# Changes to a minibinder against a MORN repeat-containing protein

The target is a MORN repeat-containing protein from Marseilleviridae.

Target sequence: MQKYLGTKEKFIFLSCIDTKDYEEEKARMAQQKHETFPEGKRVYFVLPNGDFHGKVSCFWLDGTKSSECIFVDGKKHGLEKTWDNRGQLLSETNWRRGKKHGQEIFWRDSRIKSFGHWKDGKKHGEHVHIFFELAIQKIFYDEGKVLKEIIL

Starting binder: VEIELDEIDRIESIENDREENRVELRVRRRDEDGNPYYEEYTFYFDDVPEDDVRDFIDLLRRVKRRNQ

Structure prediction before any mutation:
């Protein structure tokens, strides 16, 4: 039971704050910032301590988006996308607490060029590289260690 | 066709420094009795984007060094 009765019970209430409410309040504390470079622009959110928290977007000089990623407490978490200067998707990478985790896909000319899975920052399972209609390379990983490589 | 990279015995056209629209791989296999035999596979670059050809050639060059 969360109650506000003087200073002591105020502290008890704060100790009962749901984790979801805490994350929502942290998101409200993040301040949006802009940075301009000779090559483009970056829009991001930072916590009072200077850590990235929230969406970070980068743009080419012509204003088209070049990348987008989500940060939680200064570390990449969730889906990252990158685009070329023509607006074509180049990559999708999944992150967990600053490490690649989950599927990663690369495109070239709107075709999938390669894809594979990551486990806590190490390649794991099958990674596929596609050379158009010429050939396919498959590399099998066990947490970063190459087990086998084939061409189809 | 499935080719394990360790089975690639010889790669032609990369070593000859010729202008070619193809590369030829000689693959060493073993039959049920353990006797070696060779298969030859040709990869044609016709209508393949230049970047994809370059990436494939780079892969084969690395395989050649590894298998020496």

Every structure and binding outcome described here comes from computation, not from experiment.

Round 1. The binder receives E4->A + D51->E + L60->A. Its loop residue E4 lies against target K148 and I150, forming a salt bridge with the lysine, while helix residues D51 and L60 only graze target R108 and I151, respectively. The changes are predicted to destabilize the complex greatly. No reliable binding arrangement emerges, perhaps partly because alanine cannot pair with K148.

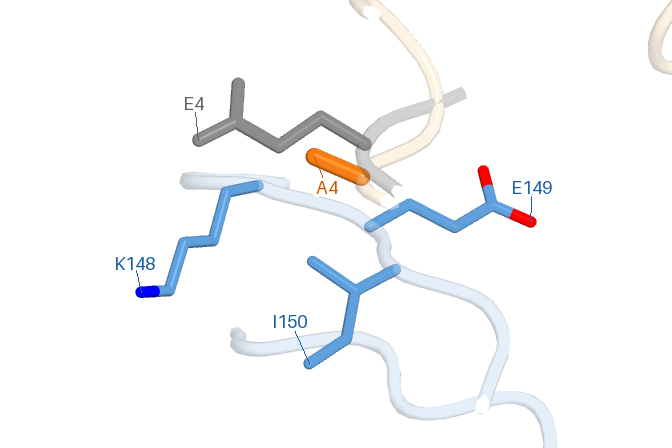
E4->A beside target K148, E149 and I150, with the old side chain gray, the new one orange and target residues blue. Each close-up shows one of several predicted models, with close polar atoms joined by dashes; the text counts only contacts that most of the models share.

Round 2. E4->Q + V48->F alters the binder's partner for target K148 and a loop valine resting on target F132 and L134. The modelled interface deteriorates sharply, and the binder's position becomes uncertain. Lost charge or crowding by the larger ring could be responsible.

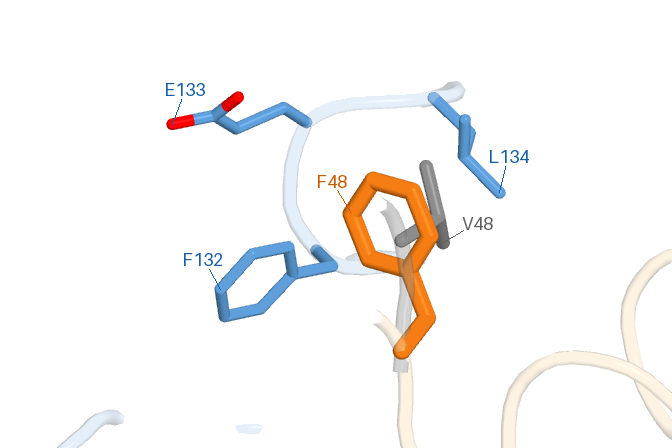
V48->F with target F132, E133 and L134.

Round 3. D47->S + D51->S + L60->V replaces binder residues that merely brush target F132, R108 and I151, respectively. This is predicted to destabilize the complex severely, leaving no dependable placement. Such marginal contacts do not explain the result.

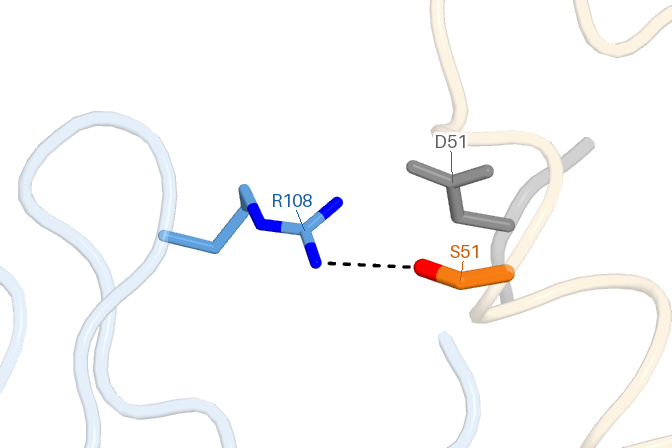
D51->S near target R108.

Round 4. Next comes P49->F + D51->W + D55->Q. Binder P49 rests on target F132 and D51 skims target R108, while helix residue D55 forms salt bridges with target R108 and K113 and touches F131. The modelled interface deteriorates greatly, with no convincing arrangement. Removing acids beside a basic patch may contribute, as may the added bulk.

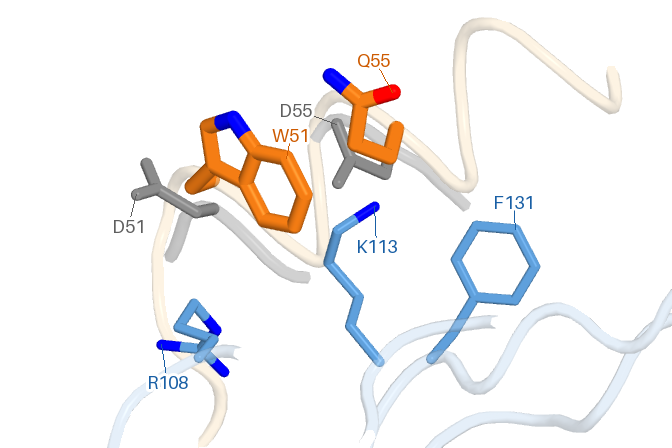
D55->Q and D51->W with target R108, K113 and F131.

Round 5. D47->W + V48->K changes the binder loop where D47 grazes target F132 and V48 covers F132 and L134. The pair is predicted to destabilize the complex strongly. The new contacts cannot be assigned reliably, but a charged lysine probably suits this nonpolar surface poorly.

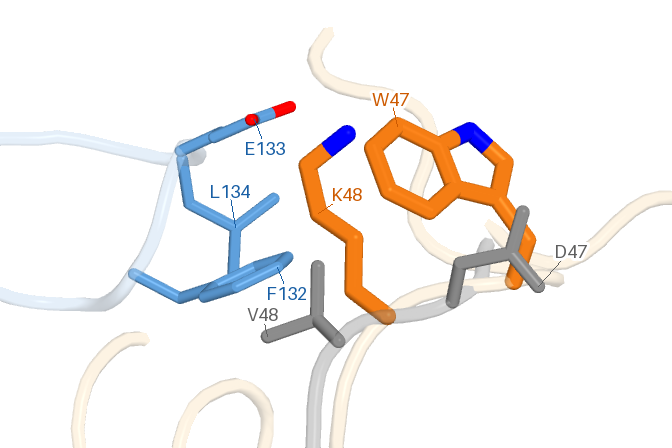
V48->K and D47->W with target F132, E133 and L134.

Round 6. In E4->D + L5->R + R66->H, binder E4 and R66 begin paired with target K148 and E149, respectively. Loop residue L5 lies along target E149, I150 and I151, sharing a backbone hydrogen bond with E149. The modelled interface deteriorates steeply. R5 gains a salt bridge to E149, but D4 scarcely reaches the target and H66 makes no lasting contact. The new ion pair apparently cannot repay these losses.

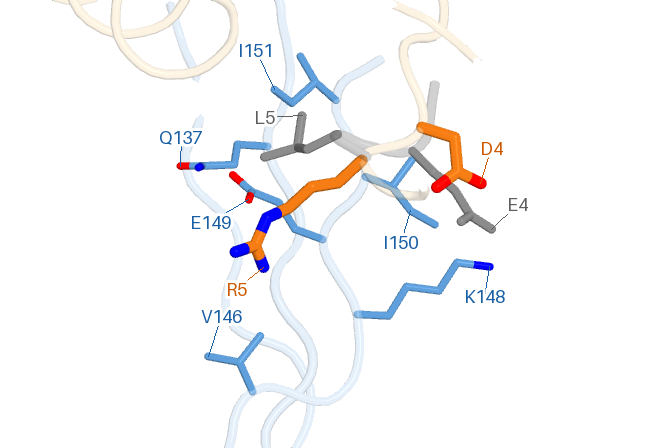
L5->R and E4->D with target Q137, K148, E149, I150 and I151.

Round 7. F45->K + D51->W replaces a binder loop residue lying on target L134 and the acid at the edge of target R108. A large deterioration of the modelled interface follows. W51 settles against target R108 and K113, but K45 hardly meets L134, E4 loses packing and L5 loses its backbone bond. These losses seem to outweigh the tryptophan's contacts.

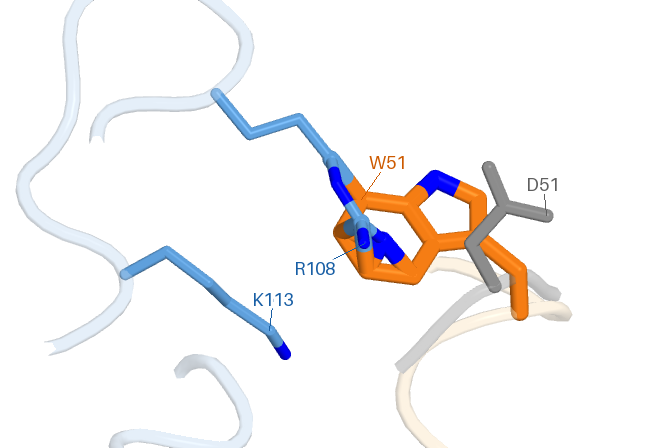
D51->W with target R108 and K113.

Round 8. L5->K + V48->T puts polar side chains where binder L5 meets target E149, I150 and I151, and V48 meets target F132 and L134. The changes are predicted to destabilize the complex greatly. K5 has no persistent partner, T48 retains only F132, and binder R54 sits near the like-charged target R108. Binder residues 2 to 4 also lose contacts, suggesting that the N-terminal segment loosens.

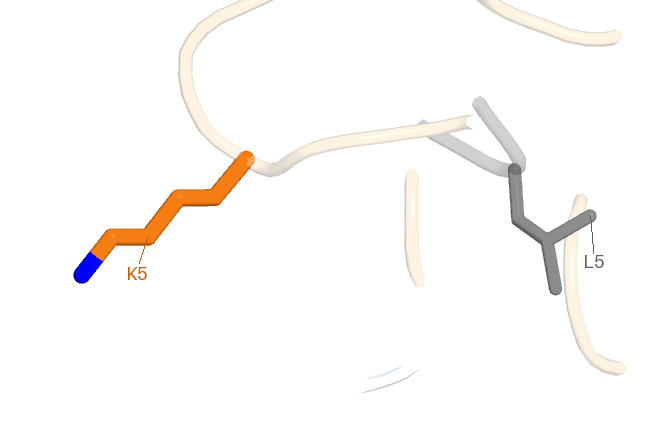
L5->K, with the old binder superimposed on the new pose and no target residue near enough to draw.

Round 9. E2->T + I3->F + L5->M reworks the binder's N-terminus. E2 pairs with target K148 and touches I150 and L152, while I3 and L5 make backbone hydrogen bonds to target I151 and E149, respectively. The modelled interface deteriorates. The binder shifts: M5 now bonds to the I151 backbone, T2 and F3 make only glancing contact, and E4 loses its salt bridge. The segment appears to slip into a less favorable register along the target strand.

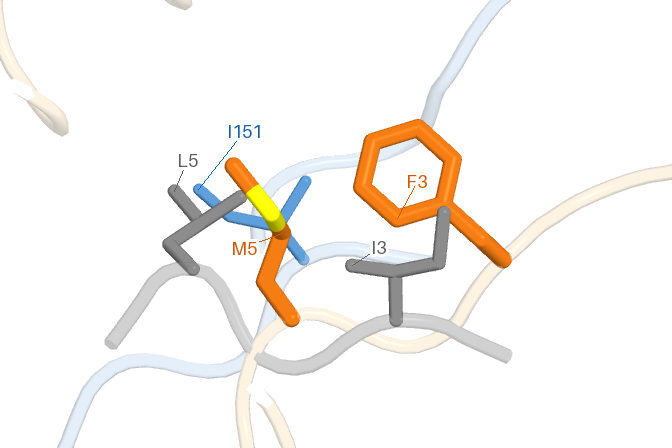
L5->M and I3->F near target I151, with the old binder superimposed on the new pose.

Round 10. I3->R + D52->P changes the binder's backbone partner for target I151 and a helix aspartate that bridges to target R108, R111 and K113 while touching F131 and F132. This is predicted to destabilize the complex severely, and no trustworthy arrangement remains. Proline removes the charge and may distort the helix, though its effect cannot be separated from the arginine's.

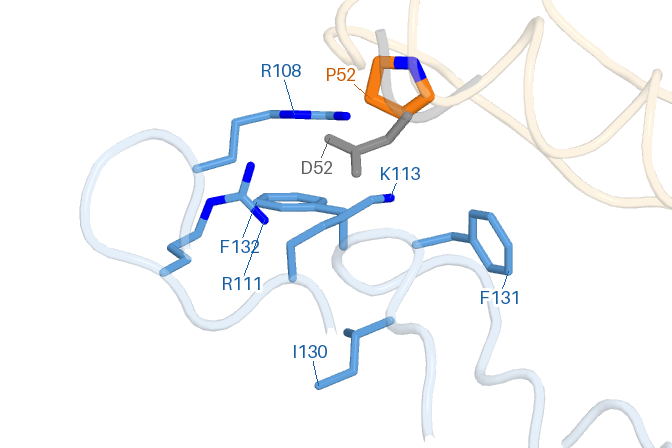
D52->P, overlaid on the earlier pose, with target R108, R111, K113, F131 and F132.

Round 11. The starting binder now receives F45->A + D47->N + D55->E. F45 rests on target L134, D47 grazes target F132, and D55 pairs with target R108 and K113 beside F131. The modelled interface improves, making this the best design so far, and all three changes carry forward. E55 keeps the aspartate's partners, while A45 and N47 touch only lightly. Binder V53 gains packing with target L134, and I3 with target I151, although E2's salt bridge, L5's backbone bond and E4's contact with target I150 disappear. Glutamate's longer reach may suit the basic patch, but no single change can be credited.

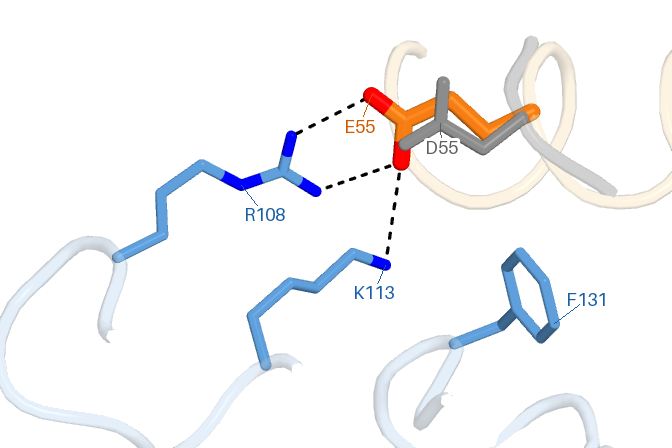
D55->E with target R108, K113 and F131.

Round 12. E4->R + E55->R reverses the binder charges paired with target K148 and with target R108 and K113. The modelled interface deteriorates sharply. R4 now lies near K148 and R55 near R108, so repulsion is a likely cause, despite a new salt bridge from binder D51 to R108.

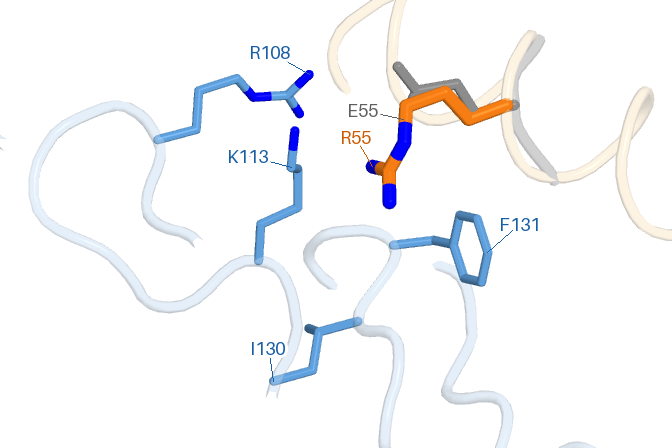
E55->R with target R108, K113, I130 and F131.

Round 13. S13->V + V48->D + L59->F spans a binder strand, loop and helix. S13 has no regular target partner, V48 covers target F132 and L134, and L59 meets target F131 and Q137. Together the changes are predicted to destabilize the complex greatly, leaving the binding geometry unresolved. Placing aspartate against nonpolar side chains is one plausible cost.

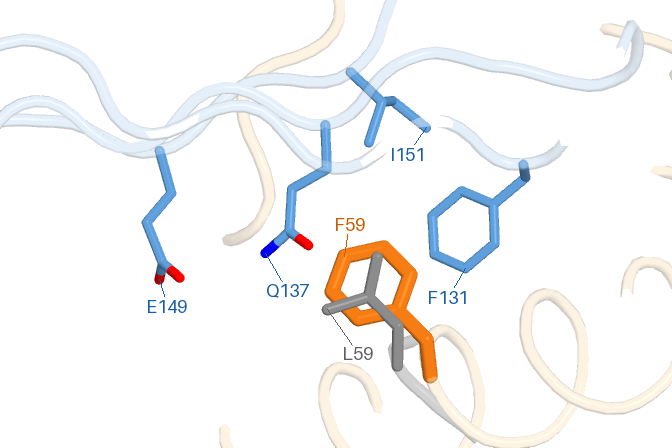
L59->F with target F131, Q137, E149 and I151.

Round 14. V1->S + I3->V alters the binder's tip, where V1 brushes target I151 and L152, and I3 both lies against I151 and bonds to its backbone. The pair is predicted to stabilize the complex and joins the best design so far. S1 remains peripheral, and V3 keeps the backbone bond without the packing. Binder L5 regains its backbone bond to target E149, and D6 comes against target K148. Smaller side chains may let the segment lie more closely along the target strand.

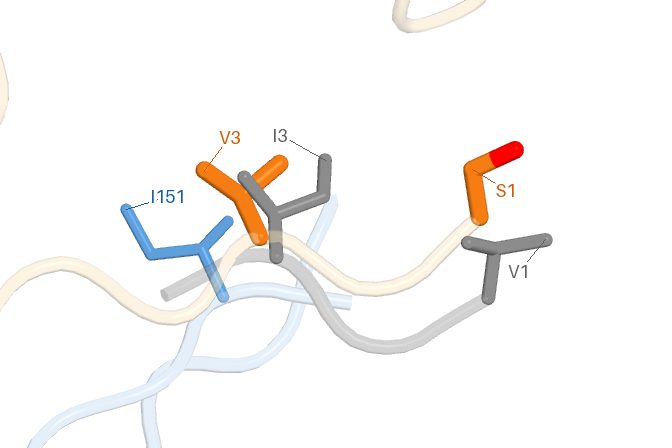
I3->V and V1->S near target I151.

Round 15. V3->W + L5->N + R66->K replaces the binder's backbone partners for target I151 and E149, along with the arginine paired with E149. The modelled interface deteriorates greatly. W3 and N5 touch I151 but lack the backbone bonds, K66 scarcely reaches E149, and binder E4 loses its salt bridge. Side chains here probably influence whether the backbones can align.

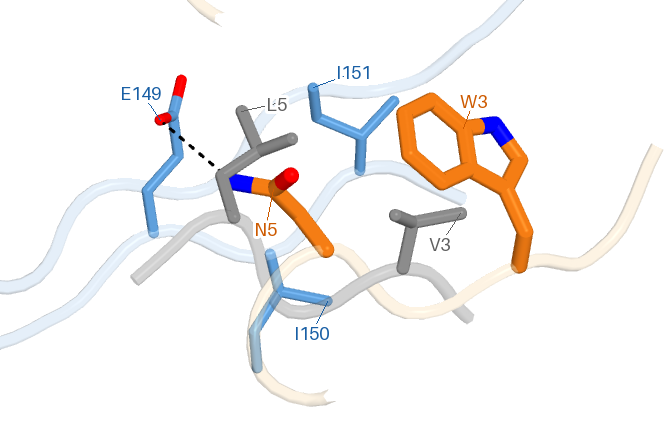
L5->N and V3->W with target E149, I150 and I151.

Round 16. In E2->P + E55->M, binder E2 starts against target I150 and L152, and E55 pairs with target R108 and K113 while touching F131. The combination is predicted to destabilize the complex strongly. P2 keeps only L152, M55 keeps only F131, and binder L5 loses its hold on target E149. Nonpolar contact seems a poor substitute for the salt bridges, although proline may also disturb the N-terminal segment.

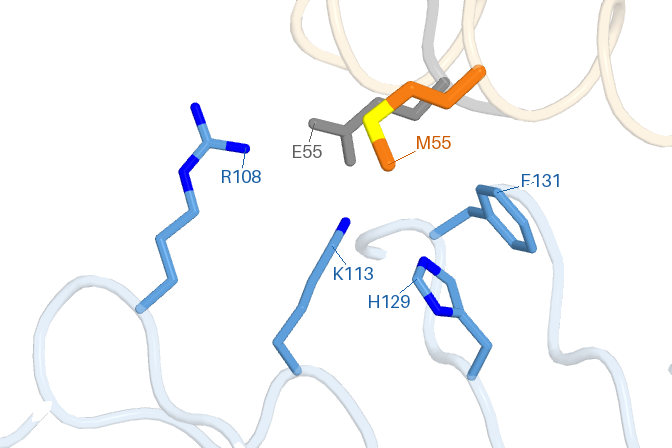
E55->M with target R108, K113, H129 and F131.

Round 17. L5->F + Y44->F + P49->Y changes binder L5, which engages target E149 and I151, strand residue Y44, which skims target E133 and L134, and P49, which rests on target F132. The modelled interface deteriorates severely, and the binder cannot be placed with confidence. Aromatic rings at positions 5 and 49 may be too large.

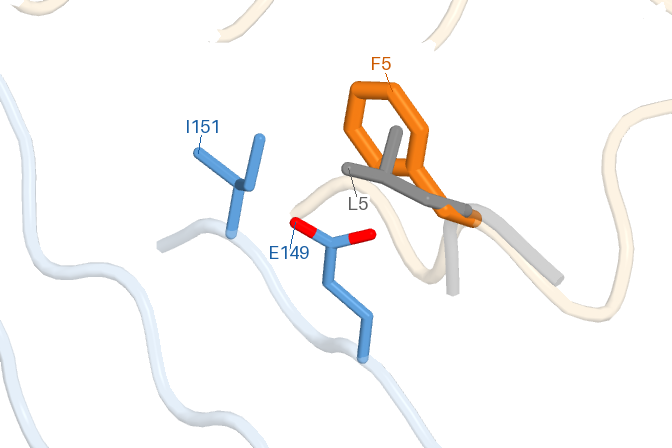
L5->F with target E149 and I151.

Round 18. E2->Q + E55->K replaces the binder glutamate lying on target I150 and L152 and the one paired with target R108 and K113. This is predicted to destabilize the complex greatly. No dependable structure results, but lysine would plausibly be repelled by the basic patch, as suggested for arginine in round 12.

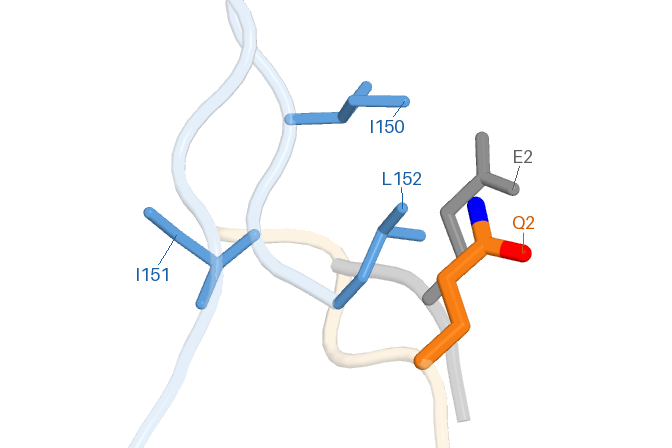
E2->Q with target I150, I151 and L152.

Round 19. In E4->L + D51->S + L59->F, binder E4 starts paired with target K148, D51 grazes target R108, and L59 meets target F131 and Q137. The modelled interface deteriorates sharply. F59 adds contacts with target E149 and I151, but L4 cannot form the salt bridge, and binder L5 and D6 lose contacts with E149 and K148, respectively. Broader helix packing apparently fails to offset a loosened N-terminal segment.

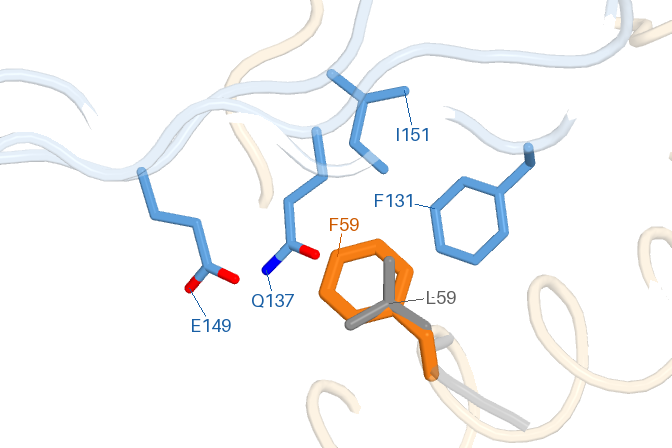
L59->F among target F131, Q137, E149 and I151.

The best design overall comes from round 14 and carries V1->S + I3->V + F45->A + D47->N + D55->E.

Final binder: SEVELDEIDRIESIENDREENRVELRVRRRDEDGNPYYEEYTFYADNVPEDDVREFIDLLRRVKRRNQ

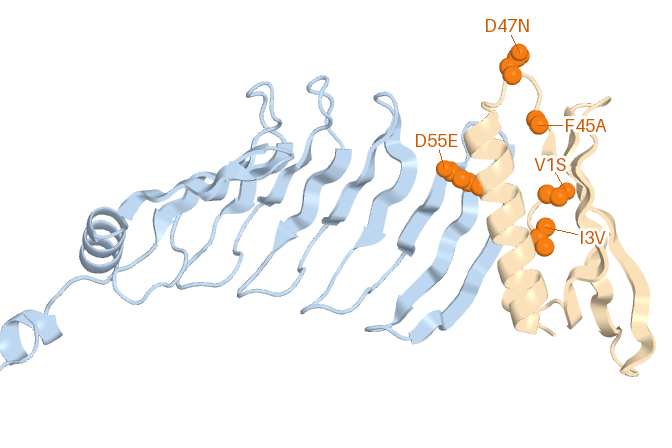
The final complex, with the target pale blue, the binder pale orange and side chains that differ from the start as orange spheres.

Against this target, the predictions favor acidic helix residues facing the basic patch: binder D52 pairs with target R108, R111 and K113, and E55 with R108 and K113. Beside these, they favor a nonpolar surface over target F131, F132, L134, A135 and I151, supplied by aromatic F43 and F56 and the smaller V48, P49, V53 and L59 of the binder. The roles of F43, V53 and F56 rest on modelled contacts alone, since none is varied.

The predictions also favor an N-terminal segment aligned with the target strand, with binder V3 and L5 hydrogen-bonding to the backbones of target I151 and E149. Modest aliphatic side chains suit these positions. Binder E4 and R66 add complementary charges for target K148 and E149, while E2 and D6 extend the packing.

The changes to avoid, as far as the predictions go, are neutral or positive residues at binder positions 4 and 55, proline at 52, polar or aromatic replacements at 5 and 48, and bulky rings at 3, 49 and 59. Each is tested only alongside other changes, so its individual cost remains an inference.